# Designing a minibinder against a Bacillales DUF3888 protein

The target was a DUF3888 domain-containing protein from Bacillales.

Target sequence: MKKSLSILFSFILLLTFSTVKAEAVNTDDLQLHDELILYLMIPIIGKGLEKHYGEHKQYEDEKILEIEKRDGYFDITVQVTTFEGAHNPPNDLVTITFSNYHSTSWRAIDFKSKRLKSNE

Starting binder: MSPAERKKARQKFQQKDLRAAEKLLAQYRKQIKRLEAEGADPELVEHYKDKYQMLLRLYKEYKAYVAAVN

The two are predicted to dock like this:
Amino acid sequence: MKKSLSILFSFILLLTFSTVKAEAVNTDDLQLHDELILYLMIPIIGKGLEKHYGEHKQYEDEKILEIEKRDGYFDITVQVTTFEGAHNPPNDLVTITFSNYHSTSWRAIDFKSKRLKSNE
Amino acid sequence: MSPAERKKARQKFQQKDLRAAEKLLAQYRKQIKRLEAEGADPELVEHYKDKYQMLLRLYKEYKAYVAAVN
């Protein structure tokens, strides 16, 4: 599927979903959409990986593990799987926490990684 | 695909993501206004305001990034 068609469908779904959610009673019905947040975080995640690896690093399987409201700022913890070339190993499972503490930009404040083994 | 074609496609996706974020921000503003007018629980209103501010900061950084790379 072309990426532009996927993004267009997501846009349409966001509008439709928000209309339906306006009638719901659940206090968390207007949850932030993880997929859109992760798209917006592409430059942030890229910089975090590049700072650690010393070079541009590709990633996949991104997910948000946690968003925490602090006193006047936010921490966002994401997990990604890095790869080489055409999705080749070595693969690292990387967990990064980004913060906008005293800043208009997001910076990595914690970095953890684990080298994954190939399926034998 | 040529370098110019790759850049144009990237810009097209970036603009779609910016528009999606702008629409979601507007939806949050409308919901906050509605909750305040209904006299909703202040903690619920603050919850929505917190999520709006987080999204706004992500959007601003992404928008600046898009401007810088194009």

Every structure and binding outcome here came from a prediction, and none was measured.

## The edges of the interface

The first variant combined Leu55→Lys and Glu61→Gln in the binder's second helix, and predicted affinity fell sharply. In the parent, our starting design, Glu61 had formed a salt bridge with target Lys47 and a hydrogen bond to the backbone of Trp106, while binder Leu55 grazed target Leu40. The variant could not be placed reliably. Glutamine cannot keep a salt bridge, and lysine brought charge near a hydrophobic surface, so either mutation could have been responsible.

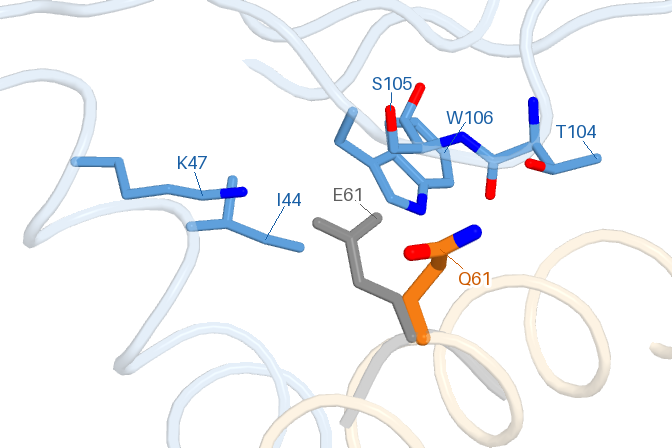
Glu61→Gln overlaid on the parent's pose near target Ile44, Lys47 and Trp106, with the old side chain gray, the new one orange and target residues blue. Each close-up shows one of several predicted models, with close polar atoms joined by dashes; the description keeps to bonds found in a majority of the models.

Leu24→Asp in the first helix, with His47→Tyr in the second, was predicted to be very damaging. Leu24 had rested against target His33, and His47 had hydrogen-bonded to target Asp28. No convincing complex emerged afterward. Burying a carboxylate in place of leucine may have been costly, though the two mutations were not separated.

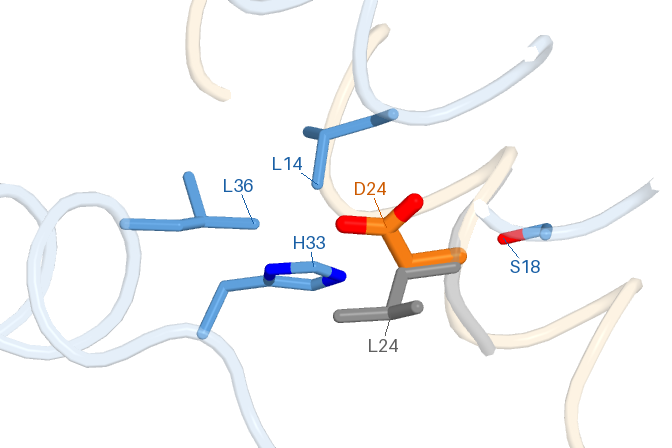
Leu24→Asp overlaid on the parent's pose, beside target His33 and Leu36.

Gln27→Pro, in the first helix, made the binder less likely to bind, by the model. Gln27 had no lasting contact with the target, yet replacing it left the binding pose uncertain. Proline lacks the backbone NH that a helix uses for hydrogen bonding, so it probably disturbed the scaffold.

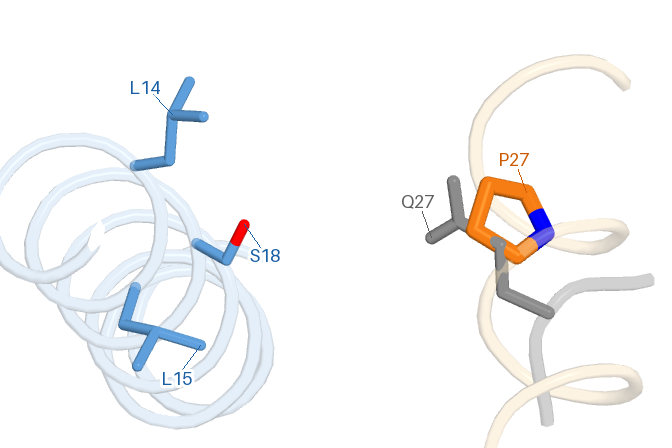
Gln27→Pro, with target Leu14, Leu15 and Ser18.

With Arg57→Leu in the second helix, predicted affinity increased greatly. Arginine had touched target Asn100 and hydrogen-bonded to the backbone of Gly72. Leucine gave up that bond but settled against target Asn100, Thr104 and Trp106, while the binder shifted and its Glu61 left target Ser105. An uncharged, hydrophobic side chain apparently suited this patch better. This variant became the parent.

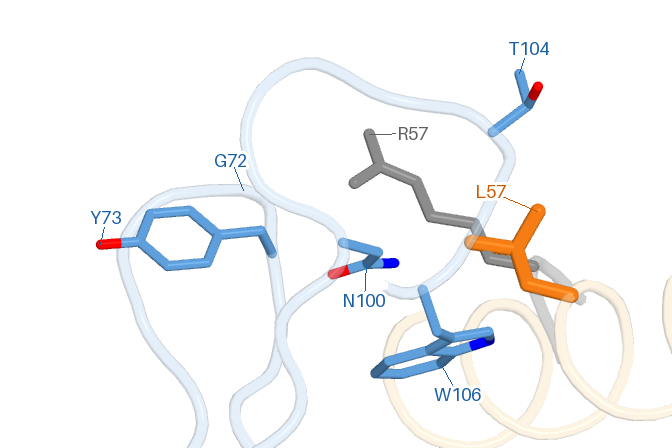
Arg57→Leu among target Gly72, Asn100, Thr104 and Trp106.

## The target's strands and neighboring helix

Asp50→Ile, in the second helix, was expected to hurt a great deal. Aspartate had lain against target Lys69 and Phe74, forming a salt bridge with the lysine. Isoleucine retained only the packing with Lys69, and binder Leu57 lost touch with target Trp106. The branched side chain may have fitted poorly here, although the contacts did not establish which loss mattered.

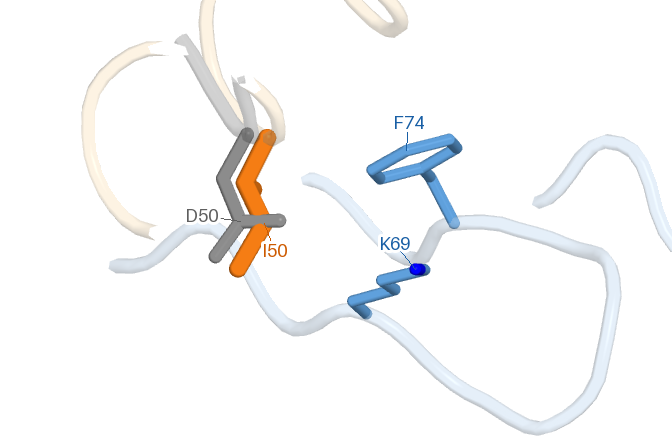
Asp50→Ile beside target Lys69 and Phe74, with the parent overlaid on the new pose.

Pairing Leu24→Asn with Asp50→Tyr, one in each helix, lowered predicted affinity steeply. Tyrosine still met target Lys69 and Phe74, without the salt bridge. Binder position 24 moved from target Leu30 and Leu32, its partners in this parent, to Leu36. The shifted pose added some packing elsewhere but broke the salt bridge from binder Glu61 to target Lys47. Neither mutation could be blamed alone.

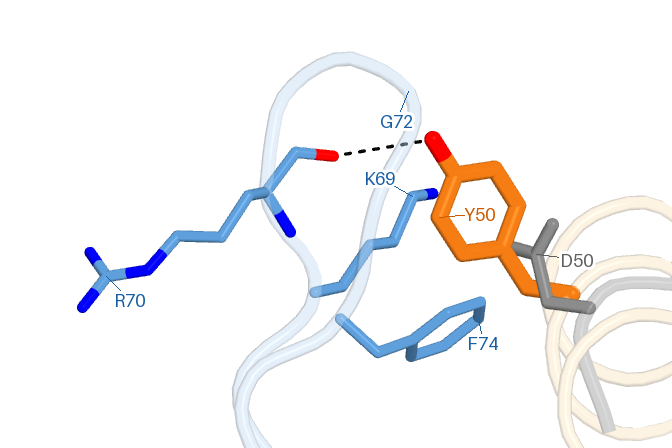
Asp50→Tyr near target Lys69, Gly72 and Phe74.

Two mutations in the first helix, Asp17→Ile and Gln31→Lys, were together predicted to be helpful. The pose moved, with isoleucine lying against target Tyr39 as aspartate had, while Lys31 gave up glutamine's contact with target Leu30. A hydrocarbon side chain is a plausible better partner for an aromatic ring, but the gain belonged to the pair. Both were carried into the new parent.

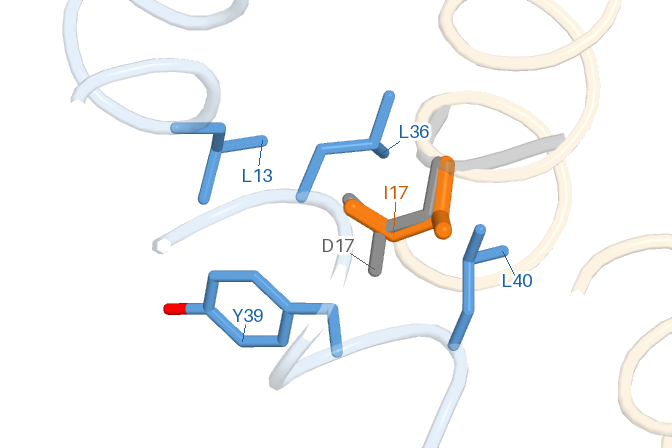
Asp17→Ile near target Leu36, Tyr39 and Leu40, with the parent overlaid on the new pose.

Tyr28→Asn in the first helix and Met54→Trp in the second were predicted to be harmful. Methionine had sat among target Ile67, Phe74, Ile76 and Trp106, and tryptophan reached Leu32 and Ile37 as well. However, binder Leu58 came away from target Ile37 and Ile76, and Asn28 lost tyrosine's hydrogen bond and packing with target His33. The bulky ring may have gained its contacts at a neighbor's expense, or the missing tyrosine may have mattered more.

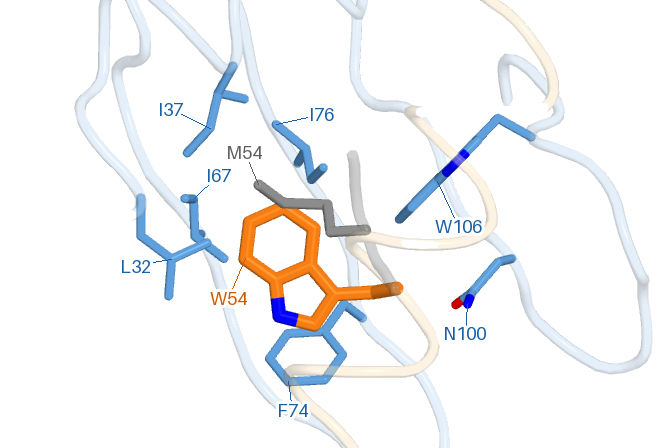
Met54→Trp among target Leu32, Ile37, Ile67, Phe74, Ile76 and Trp106.

Asp50→Tyr returned alongside Tyr59→Ile, both in the second helix, and predicted affinity decreased. In a shifted pose, Tyr50 traded the salt bridge for broader packing and hydrogen bonds to the backbone of target Ile67, Glu68 and Lys69. Binder position 59 only brushed target Leu40, before and after. These richer contacts did not explain the decline.

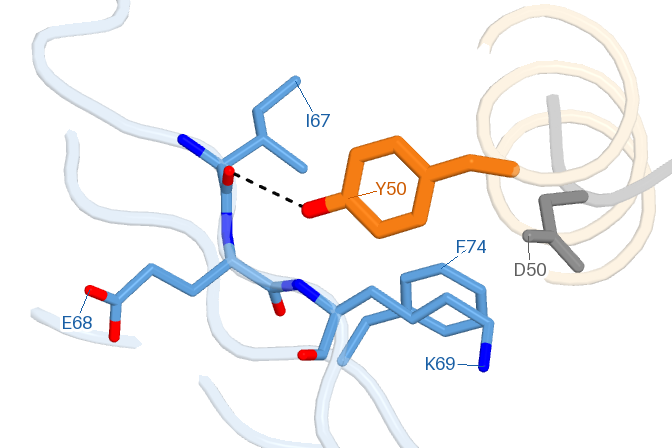
Asp50→Tyr alongside target Ile67, Glu68, Lys69 and Phe74.

Leu24→His, alone in the first helix, was predicted to be harmless. Leucine had leaned on target His33, whereas histidine met Leu32 and Leu36, and the adjusted pose brought binder Ile17 against target Leu40. A flat ring could apparently supply enough packing to stand in for leucine. With no clear gain, the parent stayed.

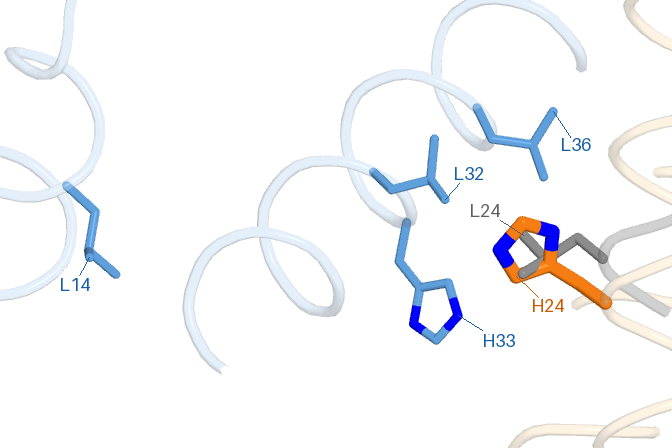
Leu24→His near target Leu32, His33 and Leu36.

Asp50→Pro left predicted affinity about the same and was not kept. Proline preserved the contacts with target Lys69 and Phe74 but could form no salt bridge. So that bridge was dispensable, at least here, and compact size may have been what aspartate and proline shared. The contacts did not reveal why the second helix accepted a proline.

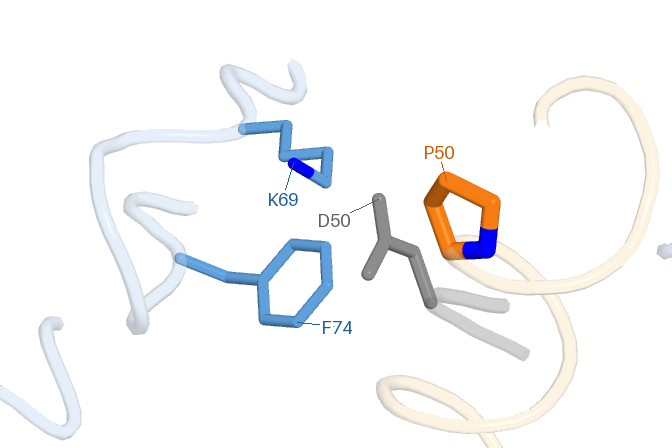
Asp50→Pro beside target Lys69 and Phe74.

## Along the target's helical face

Farther along the second helix, Tyr59→Leu with Tyr62→Val made binding far less likely, by the model. Tyr62 had spanned target Tyr39, Leu40 and Pro43, but valine reached only Leu40. Binder position 59 remained marginal, and the pose shifted. Losing the broad aromatic surface at 62 seemed the simplest explanation, though a structural role for Tyr59 could not be excluded.

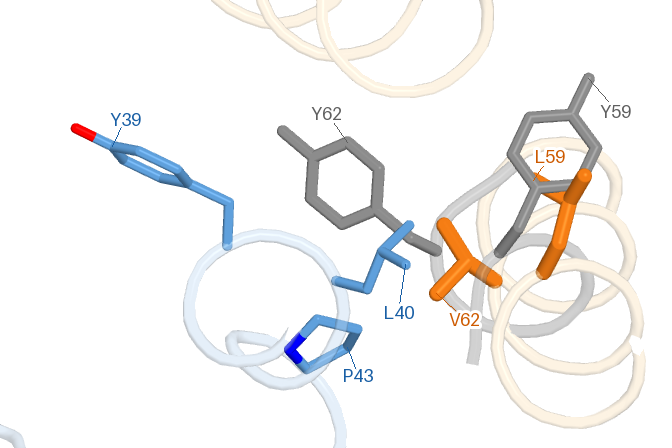
Tyr62→Val and Tyr59→Leu, with target Tyr39, Leu40 and Pro43.

Early in the second helix, His47→Phe and Tyr48→Asn were predicted to be advantageous. Histidine had touched target Val20 in the parent, while phenylalanine met Asn26 and Lys69. Binder position 48 had no stable partner either way. As the pose changed, target Asp29 gained a hydrogen bond from binder Tyr28 and a salt bridge from binder Lys51, although Met54 left target Ile67 and Ile76. The benefit may have come from this overall reseating, and both mutations entered the parent.

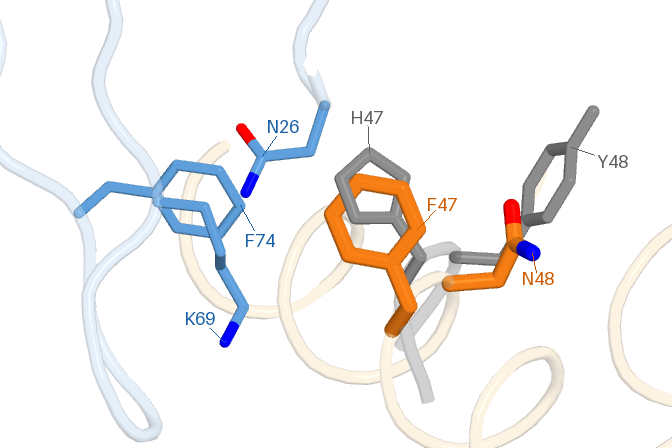
His47→Phe and Tyr48→Asn with target Asn26, Lys69 and Phe74, the parent overlaid on the new pose.

Ala21→Trp in the first helix and Leu55→Val in the second were expected to hurt severely. Alanine had touched target Leu40, and tryptophan added Leu36, Ile37 and a backbone hydrogen bond. Yet binder Ala20, Leu24 and Tyr28 all lost contacts. Valine, meanwhile, fell short of target Leu30 and Ile37, which Leu55 had reached in this parent. One site was perhaps overfilled and the other underfilled.

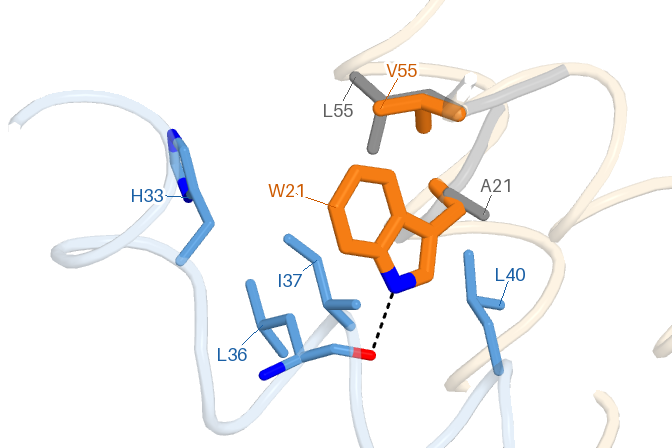
Ala21→Trp and Leu55→Val near target Leu36, Ile37 and Leu40, with the parent overlaid on the new pose.

Predicted affinity decreased with Leu24→Thr and Leu55→Met, again one in each helix. Threonine stayed against target His33, while methionine kept target Ile37 but missed Leu30. Binder Tyr28 and Lys51 both lost their bonds to target Asp29. This suggested that modest changes in packing could unsettle the polar contacts nearby.

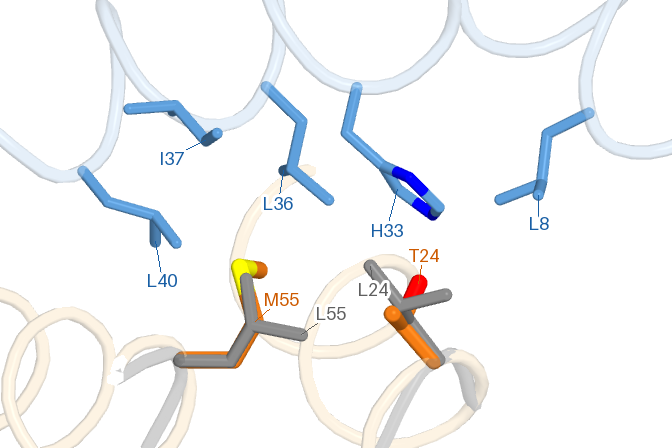
Leu55→Met and Leu24→Thr near target His33, Ile37 and Leu40, with the parent overlaid on the new pose.

## In and around the hydrophobic patch

Leu57→Met, in the second helix, was predicted to be tolerated, without displacing the parent. Methionine kept target Asn100 and Thr104 and exchanged Trp106 for Ser105. Hydrophobic character at this position therefore seemed to matter more than touching Trp106 itself.

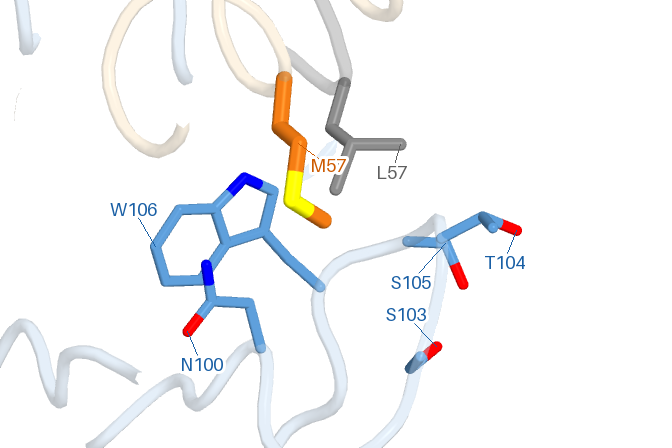
Leu57→Met among target Asn100, Thr104, Ser105 and Trp106.

Gln27→Glu in the first helix and Lys51→Tyr in the second made little difference to predicted affinity. Position 27 still had no consistent partner. Tyrosine stayed against target Phe74 and replaced lysine's salt bridge to Asp29 with a hydrogen bond to His33. Other contacts came and went, and the exchanges may simply have balanced. The parent was retained.

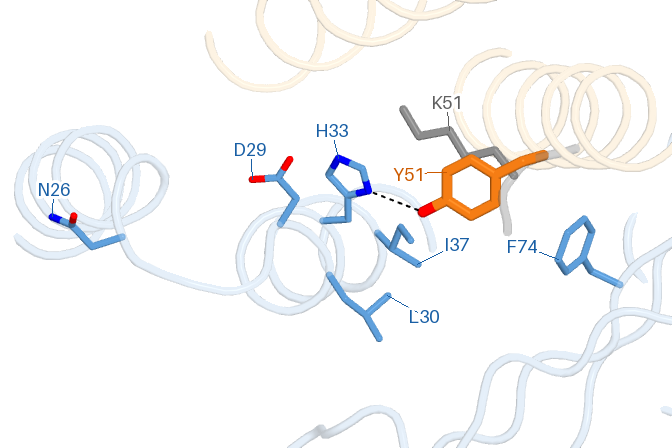
Lys51→Tyr near target Asp29, Leu30, His33 and Phe74.

Phe13→Lys in the first helix and Tyr65→Trp in the second were predicted to be harmless, and were not carried forward. Lysine lay along target Tyr39 as phenylalanine had, adding a hydrogen bond. Tryptophan covered target Ile42 and Pro43 just as tyrosine had, so the larger ring apparently found nothing more to hold.

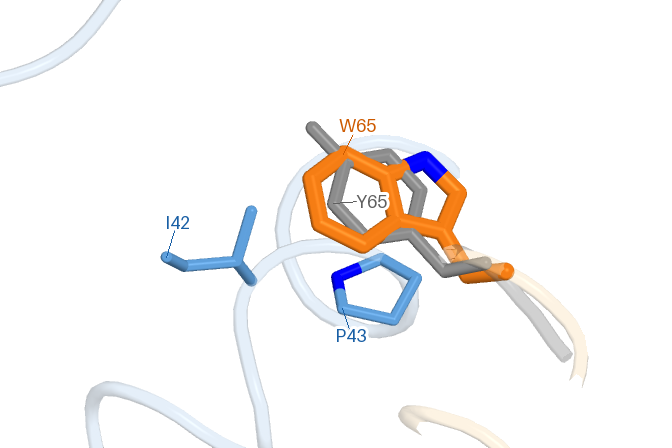
Tyr65→Trp beside target Ile42 and Pro43.

Met54→Arg and Leu57→Lys, both in the second helix, were predicted to be highly damaging. Met54 had nestled against target Leu30, Phe74 and Trp106, and Leu57 against target Asn100, Thr104 and Trp106. The variant had no dependable placement. Burying neighboring positive charges on this largely hydrophobic surface probably cost too much in lost hydration.

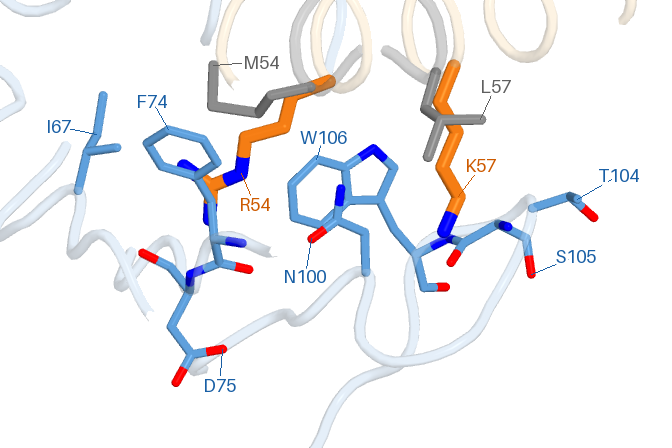
Met54→Arg and Leu57→Lys overlaid on the parent's pose, near target Phe74, Asn100, Thr104 and Trp106.

## The whole interface

The best design overall carried Asp17→Ile, Gln31→Lys, His47→Phe, Tyr48→Asn and Arg57→Leu. Its interface was confidently modelled, and its predicted affinity was far above that of the start.

Final binder: MSPAERKKARQKFQQKILRAAEKLLAQYRKKIKRLEAEGADPELVEFNKDKYQMLLLLYKEYKAYVAAVN

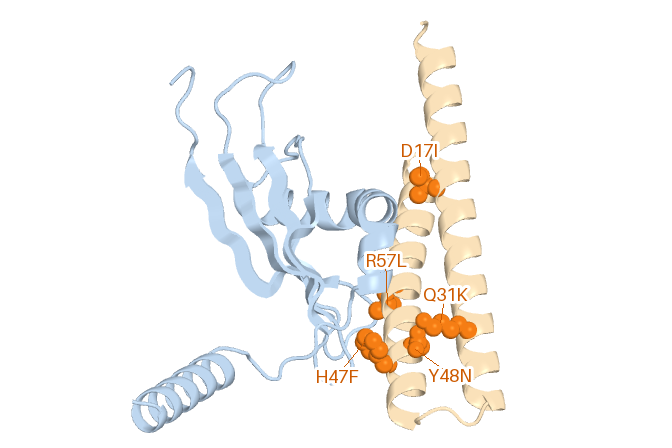
The final complex, with the target pale blue, the binder pale orange and side chains that differ from the start as orange spheres.

So what did this target want? The predictions favored a hydrophobic center on the binder's second helix, with Met54, Leu55 and Leu58 covering target Leu30, Ile37, Leu40, Phe74, Ile76 and Trp106. The clearest single preference was at binder position 57, where leucine far outdid arginine and methionine served about as well.

Around that center, the favored designs placed aromatic rings at binder positions 62 and 65, against the target helix from Tyr39 to Pro43. Their first helix offered isoleucine at 17, alanines at 20 and 21, and leucine or histidine at 24. Near target Lys69, they had phenylalanine at 47 and a compact aspartate or proline at 50, while binder Tyr28 and Lys51 gave target Asp29 polar partners. Several of these choices were tested only in pairs, and Ala20 and Leu58 were never varied.

The predictions argued against proline at binder position 27 and isoleucine at 50. With the caution that paired mutations require, they also disfavored charge in the hydrophobic center, tryptophan at 21 or 54, small polar residues at 24, tyrosine at 50, a small side chain at 62, and removing the charge that Glu61 offered to target Lys47.